A binder for this site on an acetyltransferase of the GNAT family has to satisfy several kinds of chemistry at once. The site spans strands, loops and helices, mixing aromatic and aliphatic side chains with amides, charges and exposed backbone. Covering nonpolar surface is generally favorable, but burying a polar group strips away its water, a cost that a well-placed hydrogen bond can repay.

Target sequence: MVAYYLDNRKIVGYYSLLLQEDNQCELNNLSVLPDYRHNNIGTALLNDAFIRAKNMGCVKINIGIVEENKILRKWYEDNGFTHTGIKKYDFFPFTCGYMEKPLQSKF

Starting design, a helical minibinder of 72 residues: SVKELLRAFIFILQYIANEYPEFRERALKVKRIAEKILKAADSISPKKLRFKYKLLMIYSFYALPGIFFDPD

The binder meets the target mainly through its first and third helices and its C-terminal loop. All structures and binding changes here are computed predictions, not measurements. Each candidate is made from the running best and compared with it.

## Candidate 1: A8S and F61Q

Mutating the binder with A8S in the first helix and F61Q in the third gives a predicted gain. Ser8 rests against the target's Val2, as alanine did. Where Phe61 lay against the target's Asn29, Gln61 hydrogen-bonds to the target backbone at Gly64 and Val66 and contacts Ile65 between them.

An amide can both donate and accept hydrogen bonds, so glutamine suits exposed strand backbone. This plausibly outweighs losses elsewhere, including the bond from binder Lys54 to target Asn62, although neither mutation is tested alone. Both are carried forward.

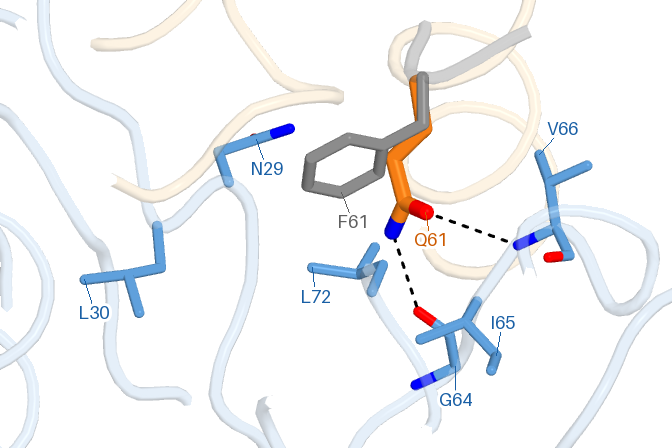
F61Q beside target Asn29, Gly64, Ile65 and Val66, with the old side chain gray, the new one orange and the target's residues blue. In every panel, a dashed line is a polar contact in that particular model; the discussion ignores those that don't recur across predictions.

## Candidate 2: S8Y and D70V

With S8Y and the C-terminal loop mutation D70V, predicted binding stays about level. Tyr8 keeps the contact with target Val2 but finds no new partner for its ring. Val70 gives up the aspartate's contact with target Arg37 and only grazes target Leu30. The extra nonpolar surface brings no evident benefit, and the running best stands.

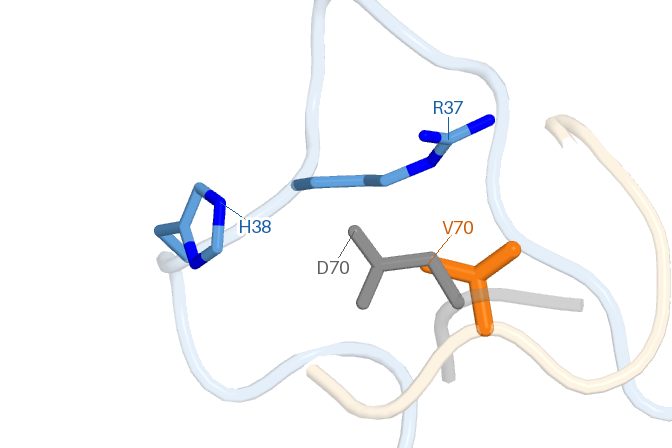
D70V near target Arg37 and His38.

## Candidate 3: F69G

The single loop mutation F69G is computed to be favorable. The binder's Phe69 leaned on the target's Asn69, whereas Gly69 hydrogen-bonds to that residue through its backbone. Glycine has no side chain and adopts backbone angles that other residues resist, so it may let the loop approach this polar partner more closely. Here the credit belongs to one mutation, which joins the running best.

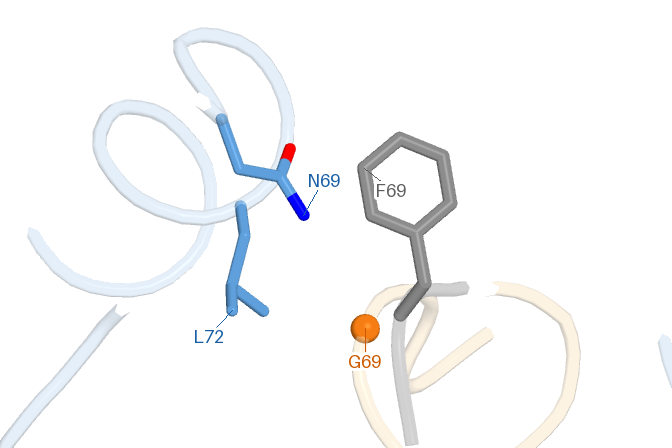
F69G with target Asn69 and Leu72.

## Candidate 4: L55I and Y59M

When the third helix takes L55I and Y59M, the modelled interface deteriorates. Both positions face an aromatic loop of the target. Binder Leu55 reached Tyr89, Phe91 and Phe92 in that loop, but isoleucine, which branches closer to the backbone, misses Phe91. Binder Met59 keeps the tyrosine's contact with target Phe92 and loses Phe94. Thinner coverage of these rings is a likely cause, though the two effects cannot be separated. Neither mutation is kept.

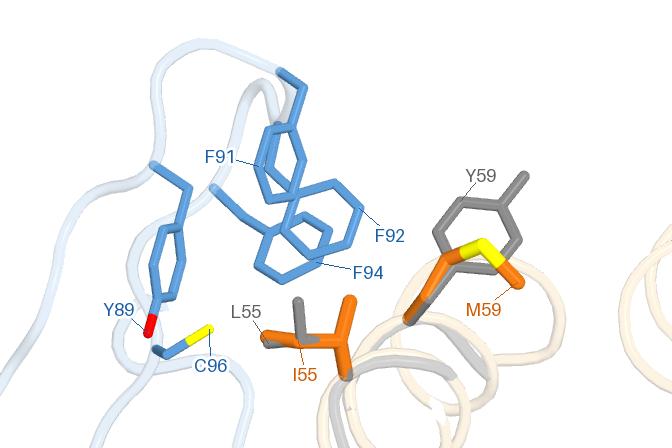
L55I and Y59M facing target Tyr89, Phe91, Phe92 and Phe94.

## Candidate 5: S8N and Y53H

Pairing S8N with Y53H makes little computed difference. Binder Ser8, which now hydrogen-bonds to target Tyr14, becomes an asparagine that bonds to target Tyr4 instead. In the third helix, Tyr53 bonded to the target's Ser16 and covered its Leu18, while the shorter histidine makes only glancing contact. Either those interactions contribute little or the two mutations offset each other. The running best is unchanged.

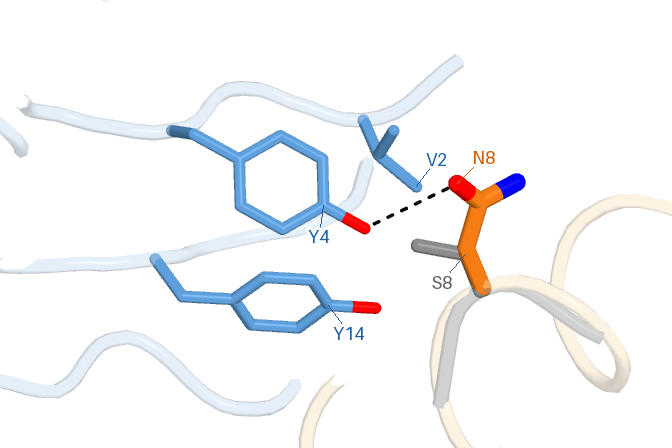
S8N among target Val2, Tyr4 and Tyr14.

## Candidate 6: Y59F and D70A

Y59F and D70A together are predicted to be roughly neutral. Phe59 meets target Phe92 and Phe94 just as tyrosine did, suggesting that the hydroxyl is dispensable. Ala70 cannot form the aspartate's salt bridge with target Arg37. Charged groups are also well satisfied by water, which may explain why that loss is tolerated. The pair is set aside.

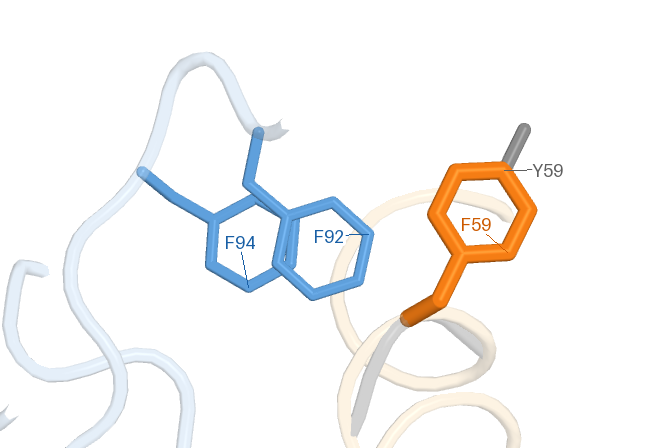
Y59F next to target Phe92 and Phe94.

## Candidate 7: Y59S and S60D

The adjacent third-helix mutations Y59S and S60D bring a predicted loss. Their partners stay the same: Ser59 still touches target Phe92 and Phe94, and Asp60, like the serine before it, hydrogen-bonds to target Asn29. Elsewhere, binder Tyr53 loses its bond to target Ser16.

The contacts alone explain little. Serine may offer the aromatic rings too little surface, or the new carboxylate may be costly to shield from water. Both mutations are dropped.

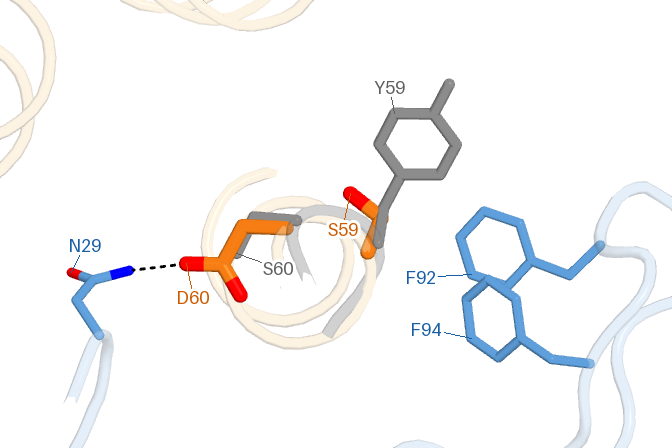
Y59S and S60D with target Asn29, Phe92 and Phe94.

## Candidate 8: Y15M and D72S

With Y15M in the first helix and D72S at the C terminus, the modelled interface improves. Met15 preserves the tyrosine's packing against target Ile11 and Leu33, though not its hydrogen bond to the Ile11 backbone. Asp72 only skimmed the target, whereas Ser72 makes a backbone-to-backbone hydrogen bond with target His38. Binder Glu19 also gains a salt bridge to target Lys10, while that between binder Lys54 and target Glu26 lapses.

A flexible nonpolar side chain and a better-seated chain end could each contribute. The running best takes both mutations.

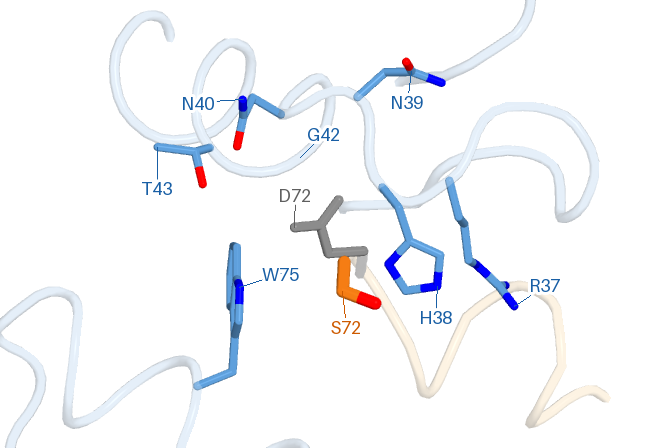
D72S near target Arg37, His38, Gly42 and Trp75.

## Candidate 9: M57S and I58M

M57S and I58M, in the middle of the third helix, yield a predicted gain. Met57 lay against the target's Asn28 and Asn29, and Ser57 hydrogen-bonds to both. Met58 keeps the isoleucine's contacts with target Gly64, Phe94, Cys96 and Tyr98 but leaves Ile65 and Val66. In the first helix, Ser8 and the Phe9 backbone gain bonds to target Tyr14, while binder Tyr59 draws away from target Phe94.

A small hydroxyl seems a better match for the target's amides than a long nonpolar chain, but the result belongs to the pair. Both mutations go forward.

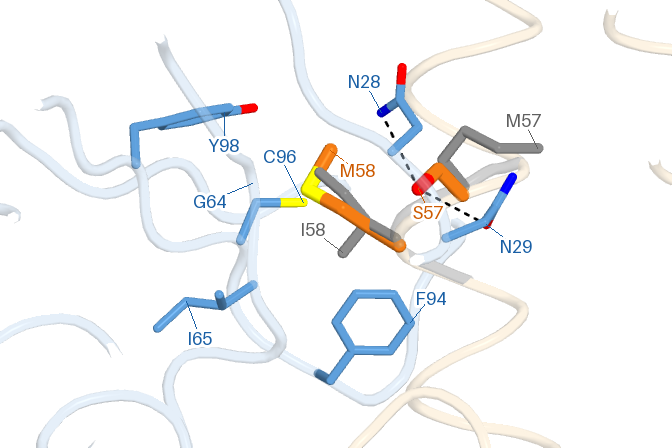
M57S and I58M with target Asn28, Asn29, Gly64, Phe94, Cys96 and Tyr98.

## Candidate 10: Y62F and F68W

Two aromatic exchanges, Y62F in the third helix and F68W in the loop, are computed to be unfavorable. Phe62 retains the contacts with target Pro93 and Phe94. Trp68 keeps those with target Asn29 and Ser31 and also reaches Tyr14, which loses its hydrogen bonds to binder Ser8 and Phe9. The larger indole may disturb the seating of the first helix, although the missing hydroxyl at binder position 62 could matter too. Neither is retained.

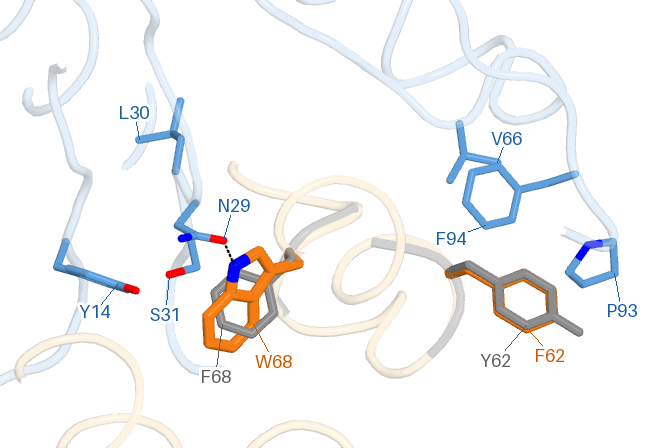
Y62F and F68W among target Tyr14, Asn29, Ser31, Pro93 and Phe94.

## Candidate 11: I12V and M58I

I12V combined with the reversion M58I leaves predicted binding much as it was. In the first helix, Val12 still touches target Tyr14 but falls short of Tyr4 and Ile11. Ile58 regains target Ile65 and Val66 and gives up Tyr98. Binder position 58 thus appears to accept either nonpolar side chain, which hints, without proving it, that Ser57 mattered more in candidate 9. The running best keeps Ile12 and Met58.

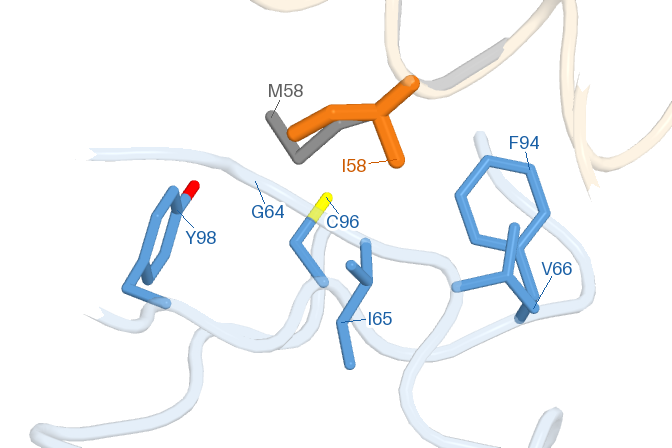
M58I against target Gly64, Ile65, Val66, Phe94, Cys96 and Tyr98.

## Candidate 12: E19W and Y59M

Introducing E19W and Y59M produces no clear computed change. In the first helix, Trp19 replaces the glutamate's salt bridge to target Lys10 with packing against the same lysine. Met59 contacts target Phe92, as Tyr59 does. Unlike in candidate 4, the tyrosine has no contact with target Phe94 to lose and binder Leu55 is intact, and either difference might explain why methionine is tolerated. Neither mutation is adopted.

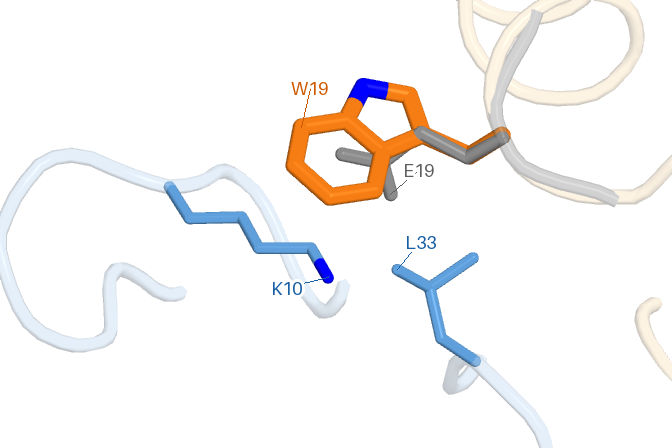
E19W beside target Lys10 and Leu33.

## Candidate 13: Y20M

On its own, Y20M in the loop after the first helix is about neutral in the prediction. Tyr20 covered the target's Leu33, Pro34 and Asp35 and hydrogen-bonded to the aspartate, while methionine touches only the proline. The tyrosine's additional interactions apparently supply little net benefit, a reminder that a visible contact need not be an important one. The running best stays the same.

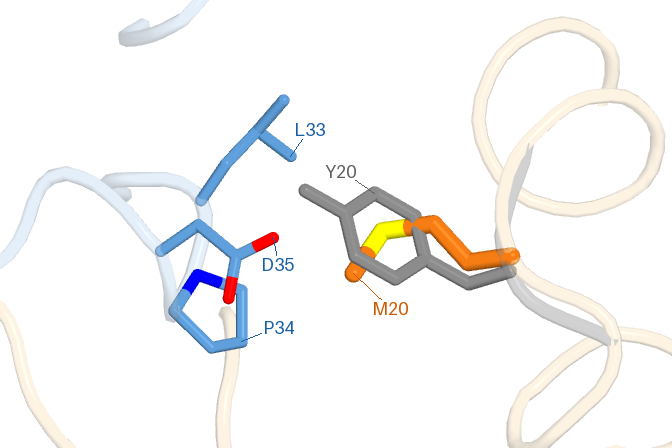
Y20M alongside target Leu33, Pro34 and Asp35.

## Candidate 14: I16A and Y20A

Trimming two side chains with I16A and Y20A leaves the modelled interface comparable to the running best. Binder position 16 only brushes target Leu33 with either residue, and Ala20 has no consistent partner. Other contacts shift, with binder Phe11 replacing Ile12 against target Ile11. The result supports the view that binder position 20 bears little load, and the mutations are not carried forward.

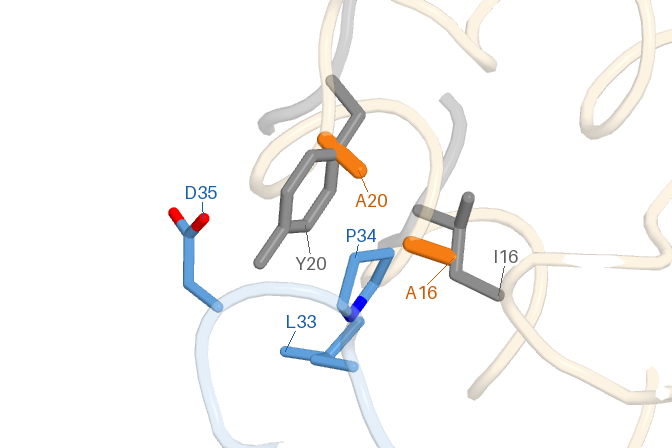
I16A and Y20A near target Leu33, Pro34 and Asp35.

## Candidate 15: F68T and P71I

F68T and P71I, both in the C-terminal loop, lead to a predicted loss. Phe68 rested on target Asn29 and Ser31, while Pro71 nestled against target Leu30, Leu72 and Trp75 and made a backbone-to-backbone hydrogen bond with Gly42. Their replacements hardly reach the target.

Isoleucine is amply hydrophobic, so the loop may depend on shape, whether proline's constrained ring, phenylalanine's broad face or both. The running best keeps both original residues.

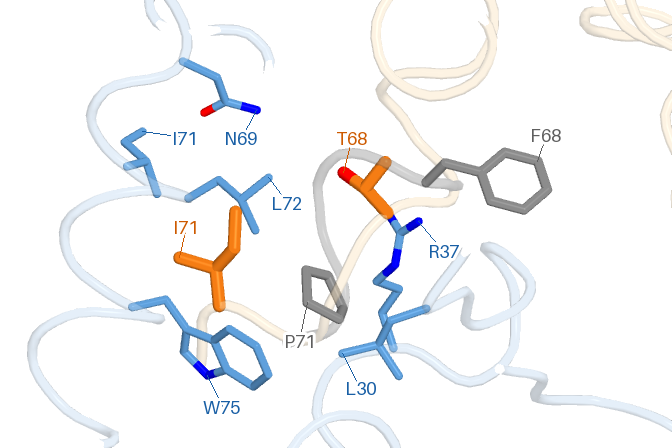
F68T and P71I, with the old binder laid onto the new pose, near target Leu30, Leu72 and Trp75.

## Candidate 16: K54S and D70N

Removing two charges through K54S and D70N has no appreciable predicted effect. In the running best, Lys54 again forms a salt bridge with target Glu26, and it also touches target Tyr98 and bonds to Asn62. Ser54 makes only a hydrogen bond to that glutamate. Asn70 loses the salt bridge to target Arg37. As in candidate 6, ion pairing seems to add little, and the running best is retained.

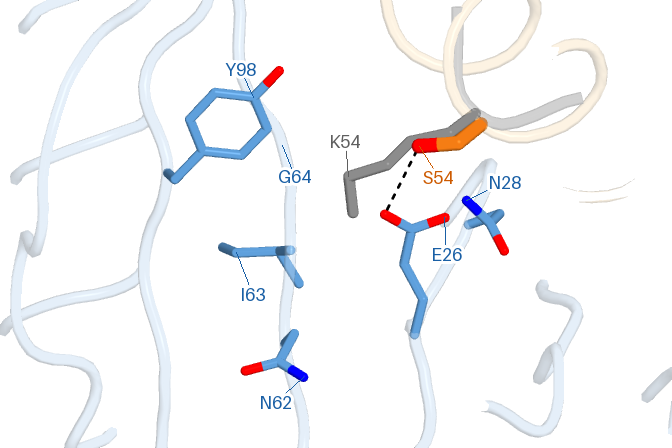
K54S with target Glu26, Asn62 and Tyr98.

## What the target asks of a binder

The best design overall is candidate 9, which carries A8S, Y15M, M57S, I58M, F61Q, F69G and D72S. It shows a large predicted gain over the start, and its interface is modelled with confidence.

Final sequence: SVKELLRSFIFILQMIANEYPEFRERALKVKRIAEKILKAADSISPKKLRFKYKLLSMYSQYALPGIFGDPS

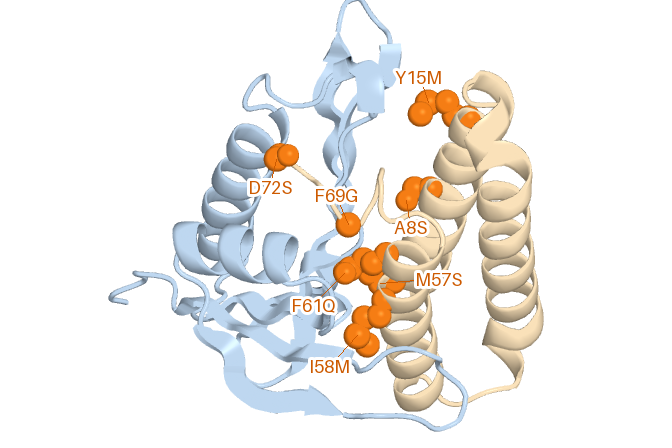
The whole final complex, with the target pale blue, the binder pale orange and side chains that differ from the start as orange spheres.

The predictions favor a third helix that combines polar and nonpolar side chains. Binder Ser57 and Ser60 offer small, neutral hydrogen-bonding groups to the target's Asn28 and Asn29 region, and Gln61 pairs with the target backbone at Gly64 and Val66. Binder Leu55, methionine or isoleucine at 58, a sizeable aromatic or nonpolar residue at 59 and Tyr62 cover the target's aromatic stretch from Tyr89 to Tyr98.

In the first helix, the favored design bonds to target Tyr14 and lays nonpolar side chains at positions 12 and 15 against target Ile11. In the C-terminal loop, it uses Phe68 and Pro71 for packing, with the small Gly69 and Ser72 making backbone hydrogen bonds. Binder positions 8, 16, 19, 20, 54 and 70 appear more permissive.

The combinations to avoid, each tested only as a pair, are isoleucine at 55 with methionine at 59, serine at 59 with aspartate at 60, phenylalanine at 62 with tryptophan at 68, and threonine at 68 with isoleucine at 71. Overall, the predictions favor neutral hydrogen bonds to the target's amides and backbone, together with close packing on its aromatic loop, over added bulk or charge.